The starting design is a 90-residue minibinder that lies with its β-strands and an adjoining loop against a largely helical face of tartrate dehydratase subunit alpha from Paenibacillaceae.

Target sequence: MDDLLNRLPRDKHDFERVNDLKKLDKEELILLIPNLLMWLQDINWPIAIEISKLLLTIPEEVIPYVKDVLQGDDDIWKEWYLRYFVMHLPIELRQQLQEQIQRIAYKPTKGEKIEEVHITARELLGN

Starting binder sequence: MSANSTLYLRNEDGELVEASEAMQAAVYELSQAPAARSRTVEIDGKIYKMRRYDDDGGDPAVLISPFSDPFDINYVSIRDGVFHLLEHYR

Modelled complex:
């Protein structure tokens, strides 16, 4: 486990390690999901986009963590997860998050309105 | 409330293209906003998401992507009223 954790990106510019993570098998990559998802807190971090693409190779295993974020208190984090992960899911898998997306779209909190996450959620639903 | 330069963005083919006046105004306005950091705008029927940041030098910057293609990102700083395209991701 510690050897696997040592393969994580060292900073927001560590494209070398992100590229090396693509070589992990699925079971190894799954163990790193919580650590990798933290890089999506700010899509402006240069490696964040490549990490979102990496997570989309194991979408079923990421969904439970995304559900927790969509139900949480960090509204801009919700925006990044919706646009850079959820939007790109196969329809069958996106349906697992349907309740959370509908809540944001139609019963947004004040913070979700300020970050305009509800607009993103409405667009995902086809409105 | 306008910038002192013309904004150029990279299109999906990577070519520099002059941004519309509406896009330039929206980017500049967000870069100067006292409180708001996120905007959704519709320009010529296309939806864009924008978010304000500070670049590495501490100047205002705006990250722009089309809603329909979020991986097509332009990152622009505004320094002394002049636009500087810092990055284009794809």
């Amino acid at each position: 486990m510690d050897d696997l954790l040592n393969r994580l990106p060292r900073d927001k510019h560590d494209f070398e390690r992100v590229n090396d993570l693509k070589k992990l098998d699925k079971e190894e990559l799954i163990l790193l999901i919580p650590n990798l998802l933290m890089w999506l807190q700010d899509i402006n971090w240069p490696i964040a986009i490549e990490i979102s693409k990496l997570l989309l190779t194991i979408p079923e295993e990421v969904i439970p963590y995304v559900k927790d974020v969509l139900q949480g208190d960090d509204d801009i984090w919700k925006e990044w997860y919706l646009r850079y992960f959820v939007m790109h899911l196969p329809i069958e898998l996106r349906q697992q998050l349907q309740e959370q997306i509908q809540r944001i779209a139609y019963k947004p909190t004040k913070g979700e309105k300020i970050e305009e996450v509800h607009i993103t959620a409405r667009e995902l639903l086809g409105n | 409330m306008s910038a002192n330069s013309t904004l150029y963005l990279r299109n999906e083919d990577g070519e520099l293209v002059e941004a519309s006046e509406a896009m330039q105004a929206a980017v500049y306005e967000l870069s100067q906003a006292p409180a708001a950091r996120s905007r959704t705008v519709e320009i010529d029927g296309k939806i864009y998401k924008m978010r304000r940041y500070d670049d590495d030098g501490g100047d205002p910057a705006v990250l722009i992507s089309p809603f329909s293609d979020p991986f097509d990102i332009n990152y622009v700083s505004i320094r002394d009223g002049v636009f500087h395209l810092l990055e284009h991701y794809r």

The binder's Ser38 and Thr40 hydrogen-bond to target Glu115 and Glu116, while Lys49 and Arg51, on the next strand, form salt bridges with target Glu79 and Glu115. Binder Ser65 and the Pro66 backbone engage target Arg83. In the loop that follows, Phe67, Pro70 and Phe71 cover a patch that includes target Ile49, Tyr84, Met87, His88 and Leu124.

Each mutant is compared with the parent sequence, the best design up to that point. All structures and binding effects described here are computational estimates that only experiments could confirm.

## Mutant 1: Lys49→Met and Tyr75→Phe

With Lys49→Met and Tyr75→Phe, predicted binding is greatly reduced, and the binder cannot be placed reliably. In the parent, Lys49 pairs with target Glu79 and hydrogen-bonds to target Thr120 and the Glu116 backbone, while Tyr75 hydrogen-bonds to target Asn44. Methionine and phenylalanine keep similar shapes but lack the polar tips, so either loss could be responsible.

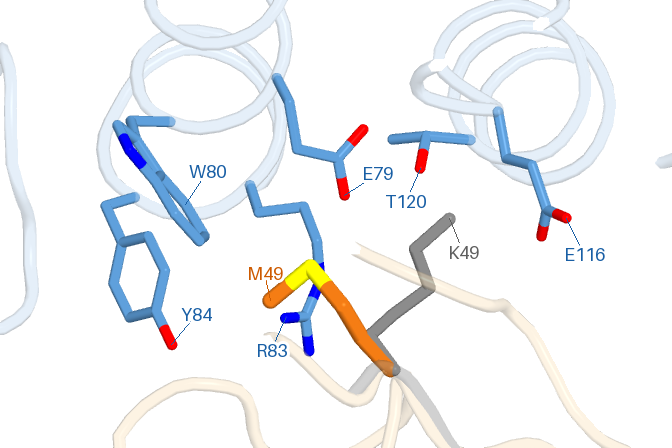
Lys49→Met overlaid on the parent's pose near target Glu79, Arg83, Glu116 and Thr120, with the old side chain gray, the new one orange and target residues blue. These views use one predicted model apiece and draw its polar contacts as dashes; the text goes by what most predictions agree on, which may be fewer bonds.

## Mutant 2: Ile47→Val and Tyr53→Arg

Ile47→Val with Tyr53→Arg leaves predicted binding essentially unchanged. The shorter valine loses contact with target Glu123. Arginine replaces the tyrosine's hydrogen bond to target Asp42 with a salt bridge and touches target Ile43 instead of Asn44. Gains and losses may cancel, and the parent is retained.

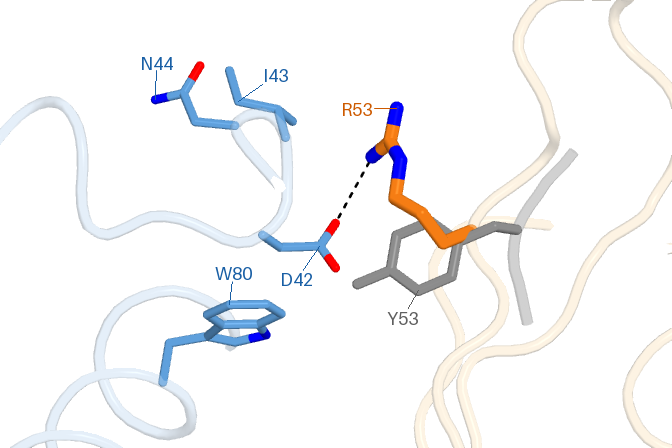
Tyr53→Arg beside target Asp42, Ile43, Asn44 and Trp80.

## Mutant 3: Arg39→Tyr and Thr40→Trp

The mutant carrying Arg39→Tyr and Thr40→Trp underperforms badly in silico, with no dependable binding arrangement. The parent's Arg39 only grazes target Glu116, but Thr40 hydrogen-bonds to it through both backbone and side chain and rests against target Ile119. Tryptophan may be too large for that position, although the tyrosine could also contribute.

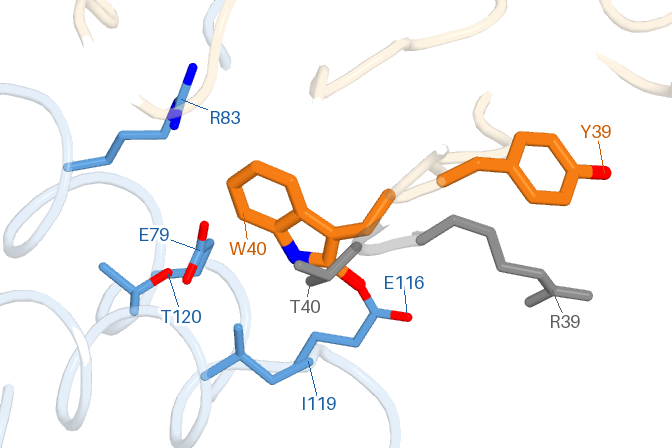
Thr40→Trp and Arg39→Tyr with target Glu79, Arg83, Glu116, Ile119 and Thr120.

## Mutant 4: Arg51→His and Phe67→Ile

Together, Arg51→His and Phe67→Ile are predicted to destabilize the complex severely. Histidine stays against target Ile76 and Trp80 but gives up the salt bridge to Glu115. Phe67 spans target Met87, Thr120, Glu123 and Leu124, whereas isoleucine meets only Arg83. A short, branched side chain probably cannot cover the same surface as the ring, though the two mutations are not tested separately.

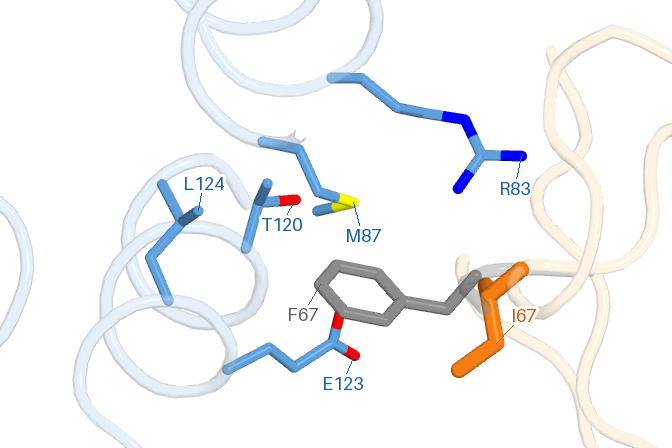
Phe67→Ile among target Arg83, Met87, Thr120, Glu123 and Leu124.

## Mutant 5: Phe67→Leu and Pro70→Leu

Predicted binding falls sharply with Phe67→Leu and Pro70→Leu, and no trustworthy pose emerges. Besides removing the aromatic ring at 67, this pair replaces a proline that nestles among target Arg83, Tyr84, Met87 and His88 and accepts a backbone hydrogen bond from Tyr84. Leucine is also nonpolar, which suggests that the loop needs shape or rigidity as well as hydrophobicity.

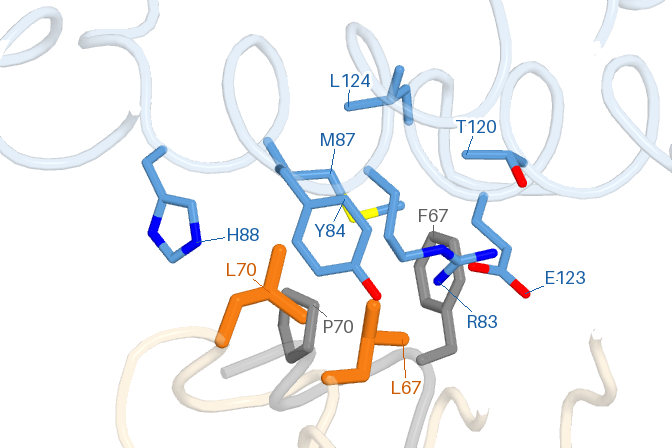
Pro70→Leu and Phe67→Leu near target Arg83, Tyr84, Met87, His88 and Leu124.

## Mutant 6: Arg51→Tyr and Phe71→Tyr

The combination of Arg51→Tyr and Phe71→Tyr outperforms the parent in silico. Tyr51 lies against target Ile76 and Trp80 without the arginine's salt bridge to Glu115, so that bridge appears dispensable. Tyr71 keeps the phenylalanine's neighbors, target Ile49, Lys53, Tyr84 and His88. Elsewhere, binder Ser38 and Arg39 gain hydrogen bonds to the target backbone at Glu115 and Ile114, while Thr40 loses its side-chain bond to target Glu116.

A ring with a polar edge may suit these partly aromatic, partly polar surroundings, but the contacts do not reveal which mutation helps. Both are carried forward in the new parent sequence.

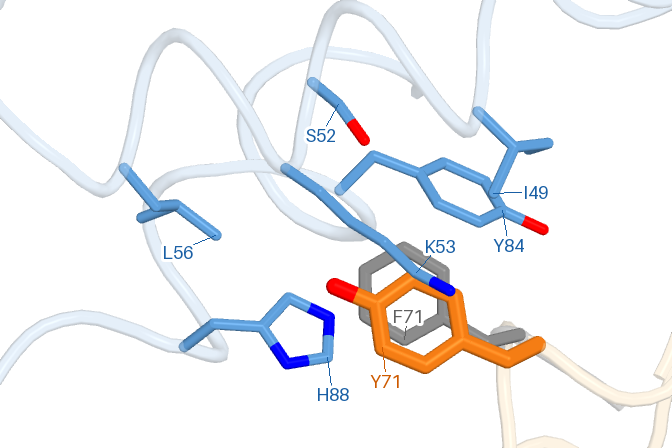
Phe71→Tyr among target Ile49, Lys53, Tyr84 and His88.

## Mutant 7: Ala36→Leu and Thr40→Lys

Introducing Ala36→Leu and Thr40→Lys greatly reduces predicted binding. Leucine makes no lasting contact where alanine brushes target Ile76 and Glu115. Lysine preserves the backbone bond to target Glu116 and the contact with Ile119, but binder Ser38 no longer rests on target Glu115, and Lys49 loses its bond to target Thr120. A longer side chain at 40 may disturb its neighbors, though the leucine cannot be excluded.

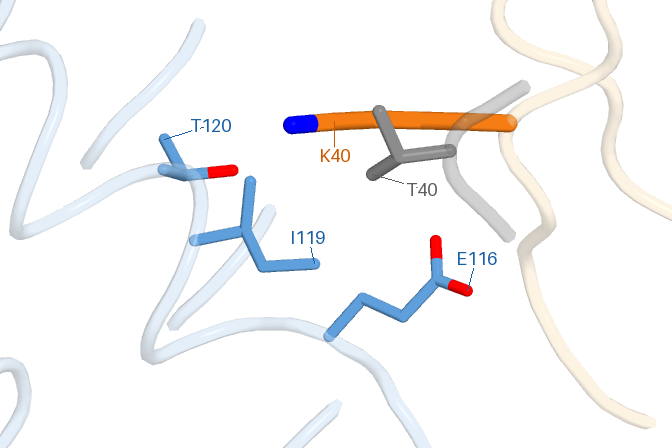
Thr40→Lys beside target Glu116, Ile119 and Thr120.

## Mutant 8: Ala36→Tyr and Pro66→Trp

Ala36→Tyr paired with Pro66→Trp is predicted to destabilize the complex strongly. Tyr36 remains as peripheral as the alanine. Trp66 loses the proline's backbone hydrogen bond to target Arg83, and binder Pro70 also loses contact with that arginine. Pro66 may hold the start of the loop in position, although this pair does not isolate its role.

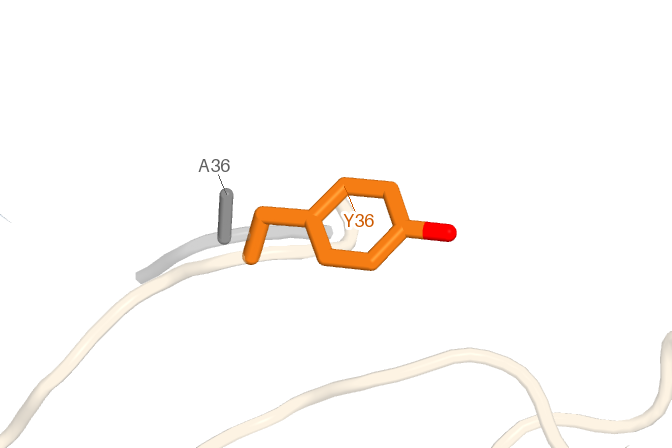
Ala36→Tyr, with no target residue close enough to be drawn.

## Mutant 9: Asp56→Ser and Tyr71→Phe

With Asp56→Ser and the reversion Tyr71→Phe, the design underperforms by a wide margin in silico. Serine cannot maintain the parent's salt bridge between binder Asp56 and target Lys12. Phe71 touches the same residues as the tyrosine, but the binder shifts, separating its Tyr51 from target Ile76 and its Arg37 from target Glu115. The lost charge, the lost hydroxyl or both could be the cause.

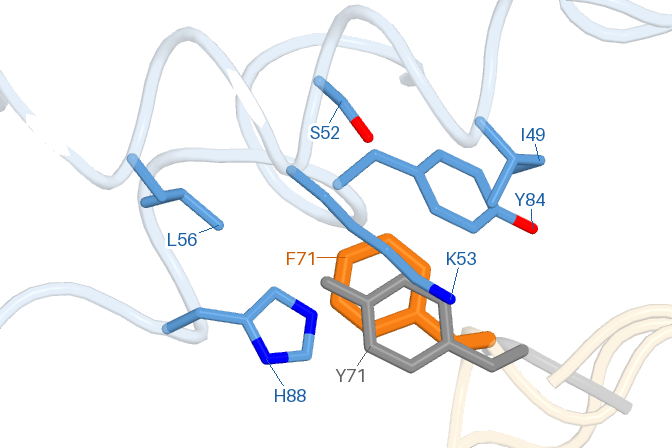
Tyr71→Phe among target Ile49, Lys53, Tyr84 and His88.

## Mutant 10: Ser68→Asp

Predicted binding is effectively unchanged by Ser68→Asp. Both side chains merely skim target Met87, so the added charge probably faces solvent, where it has little effect. The parent sequence keeps its serine.

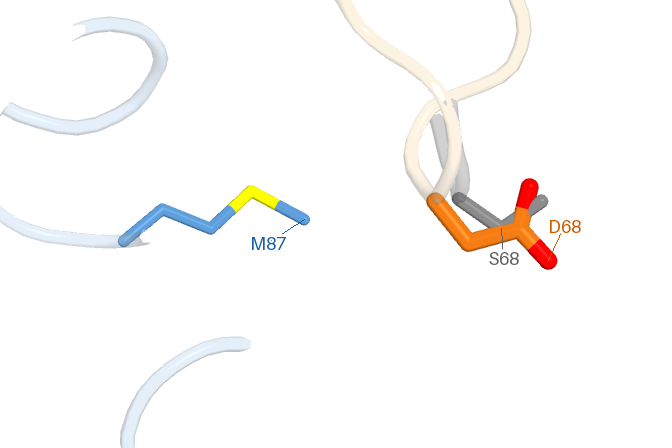
Ser68→Asp near target Met87.

## Mutant 11: Pro70→Thr

Pro70→Thr alone causes a large reduction in predicted binding. The binder adopts a different pose, in which threonine has no consistent target contact. Proline's fit among target Arg83, Tyr84, Met87 and His88 is lost, along with its backbone bond to Tyr84. Its ring likely both fills this recess and restrains the loop, a reading that also fits the earlier mutant containing Leu70.

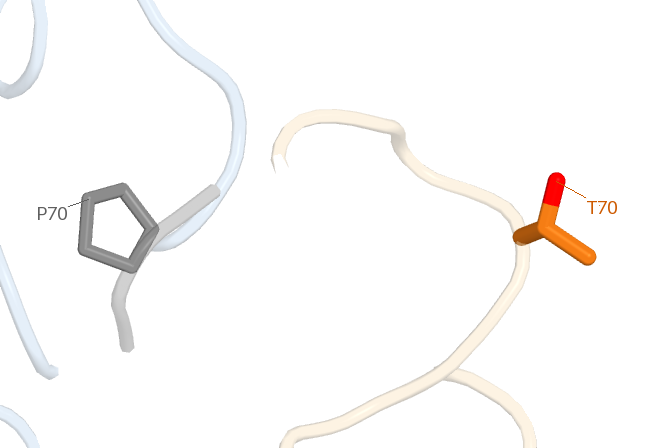
Pro70→Thr, with the parent overlaid on the new pose and no target residue near enough to be drawn.

## Mutant 12: Leu63→Val and Tyr89→Met

The pair Leu63→Val and Tyr89→Met markedly underperforms in silico. Valine scarcely reaches target Asn44, which the leucine rests against. In the parent, Tyr89 lies on target Ile49 and hydrogen-bonds to target Glu50 and Lys53, whereas methionine keeps none of these contacts. Tyrosine's combination of ring and hydroxyl is plausibly the greater loss, though both mutations may matter.

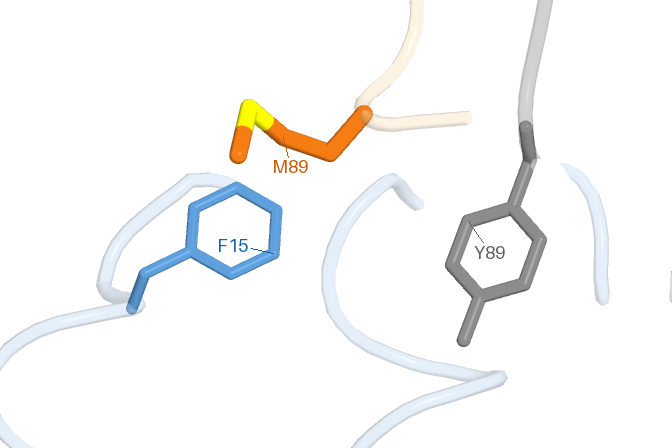
Tyr89→Met near target Phe15, with the parent overlaid on the new pose.

## Mutant 13: Ala36→Gly and Tyr75→Arg

Ala36→Gly with Tyr75→Arg performs on a par with the parent in silico. Position 36 stays at the fringe of the interface. Tyr75 by now only grazes target Ile43, Asn44 and Ile49, and arginine restores a hydrogen bond to Asn44, but binder Ile73 loses contact with target Ile49. The exchange brings no apparent net benefit, and neither mutation is kept.

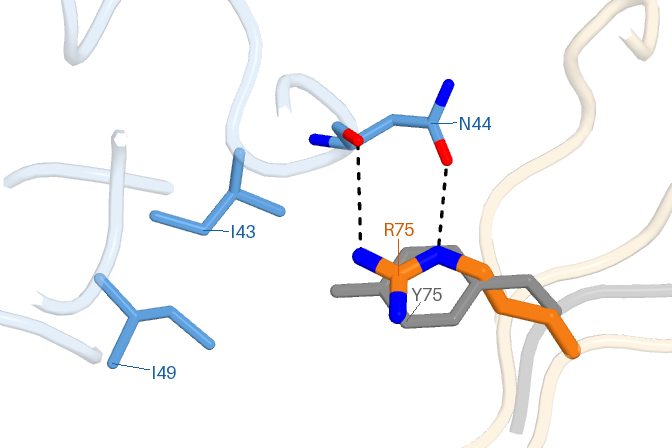
Tyr75→Arg beside target Ile43, Asn44 and Ile49.

## Mutant 14: Tyr53→Gln

Predicted binding is improved by Tyr53→Gln. The parent's tyrosine simply leans on target Asn44, whereas glutamine hydrogen-bonds to the target's Ile43 backbone and lies against Trp45. Binder Tyr51 also trades target Ile76 for contact and a hydrogen bond with Glu79, and binder Thr40 regains its side-chain bond to target Glu116.

This single mutation accounts for the gain. Its slim amide probably fits the target loop better than a ring does. Arginine, tried earlier alongside Ile47→Val, bonded to the Asp42 side chain instead and gave no net gain. Gln53 joins the parent sequence.

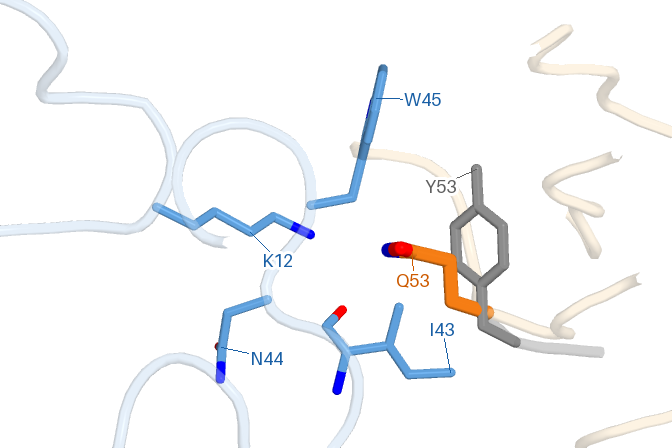
Tyr53→Gln with target Lys12, Ile43, Asn44 and Trp45.

## Mutant 15: Ser65→Gln

On its own, Ser65→Gln is predicted to destabilize the complex severely, leaving the binder's position uncertain. Serine hydrogen-bonds to target Arg83 in the middle of the interface. Glutamine can also form hydrogen bonds, but it is probably too long for this closely surrounded site.

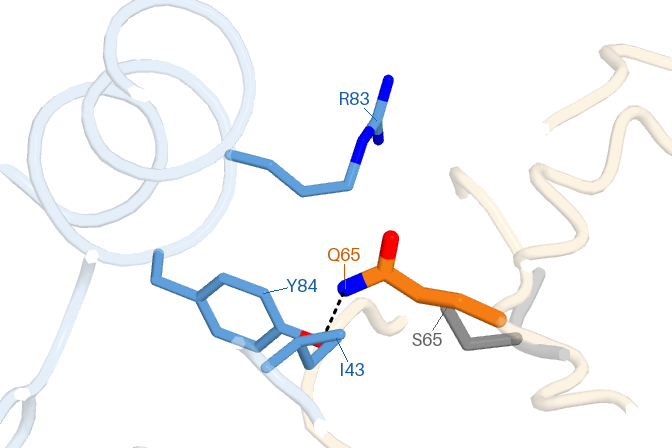
Ser65→Gln near target Ile43, Arg83 and Tyr84.

## Mutant 16: Ala36→Arg and Asp69→Val

Ala36→Arg and Asp69→Val leave predicted binding about the same. Arginine forms salt bridges with target Asp42 and Asp74, bonds to the Gln41 backbone and touches Ile76. Valine loses the aspartate's marginal contact with target Arg83. Meanwhile, binder Lys49 and Tyr51 lose their hydrogen bonds to target Thr120 and Glu79, respectively, which may offset the new interactions. The parent is retained.

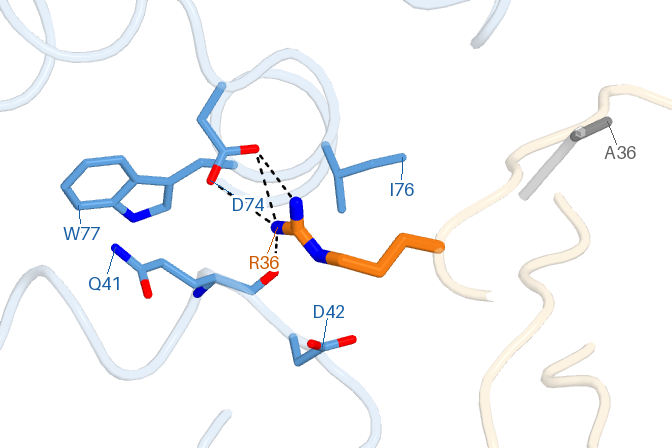
Ala36→Arg among target Gln41, Asp42, Asp74, Ile76 and Trp77, with the parent overlaid on the new pose.

## The resulting design

The best design is mutant 14, which carries Arg51→Tyr, Tyr53→Gln and Phe71→Tyr. It outperforms the starting design in silico, and its interface is predicted with confidence.

Final binder sequence: MSANSTLYLRNEDGELVEASEAMQAAVYELSQAPAARSRTVEIDGKIYKMYRQDDDGGDPAVLISPFSDPYDINYVSIRDGVFHLLEHYR

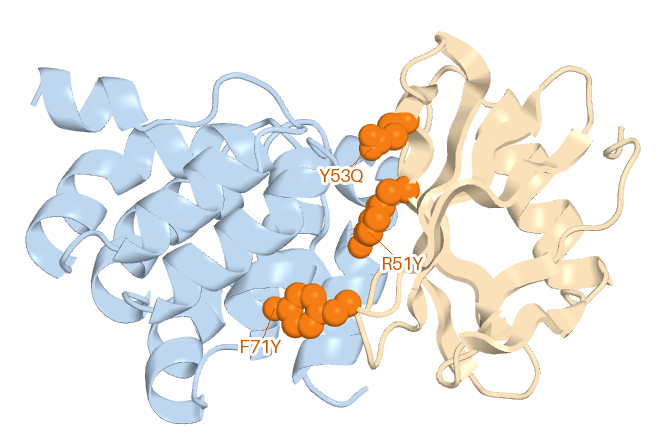
The final complex, with the target pale blue, the binder pale orange and the side chains that differ from the start as orange spheres.

## What this target wants from a binder

The predictions favor a closely fitted center around target Arg83 and Tyr84, with a small hydrogen-bonding serine at binder position 65 and proline at 70. Single mutations support these choices, as they do glutamine at 53 against target Ile43 and Trp45.

The other preferences rest on paired mutations and are less certain. On the binder, they are Pro66 and an aromatic Phe67 beside target Arg83 and Met87, and tyrosines at 51, 71 and 89, where nonpolar and polar target groups meet. Binder Lys49 and Asp56 supply opposite charges for target Glu79 and Lys12, and a compact Thr40 sits against target Glu116.

The predictions argue against enlarging binder positions 40 and 65, replacing the prolines at 66 and 70, exchanging the rings at 67 and 89 for aliphatic chains, or neutralizing Lys49 and Asp56. Binder position 68 tolerates a charge, and 36, 47, 69 and 75 each accept at least one substitution, but none of the added charges improves predicted binding.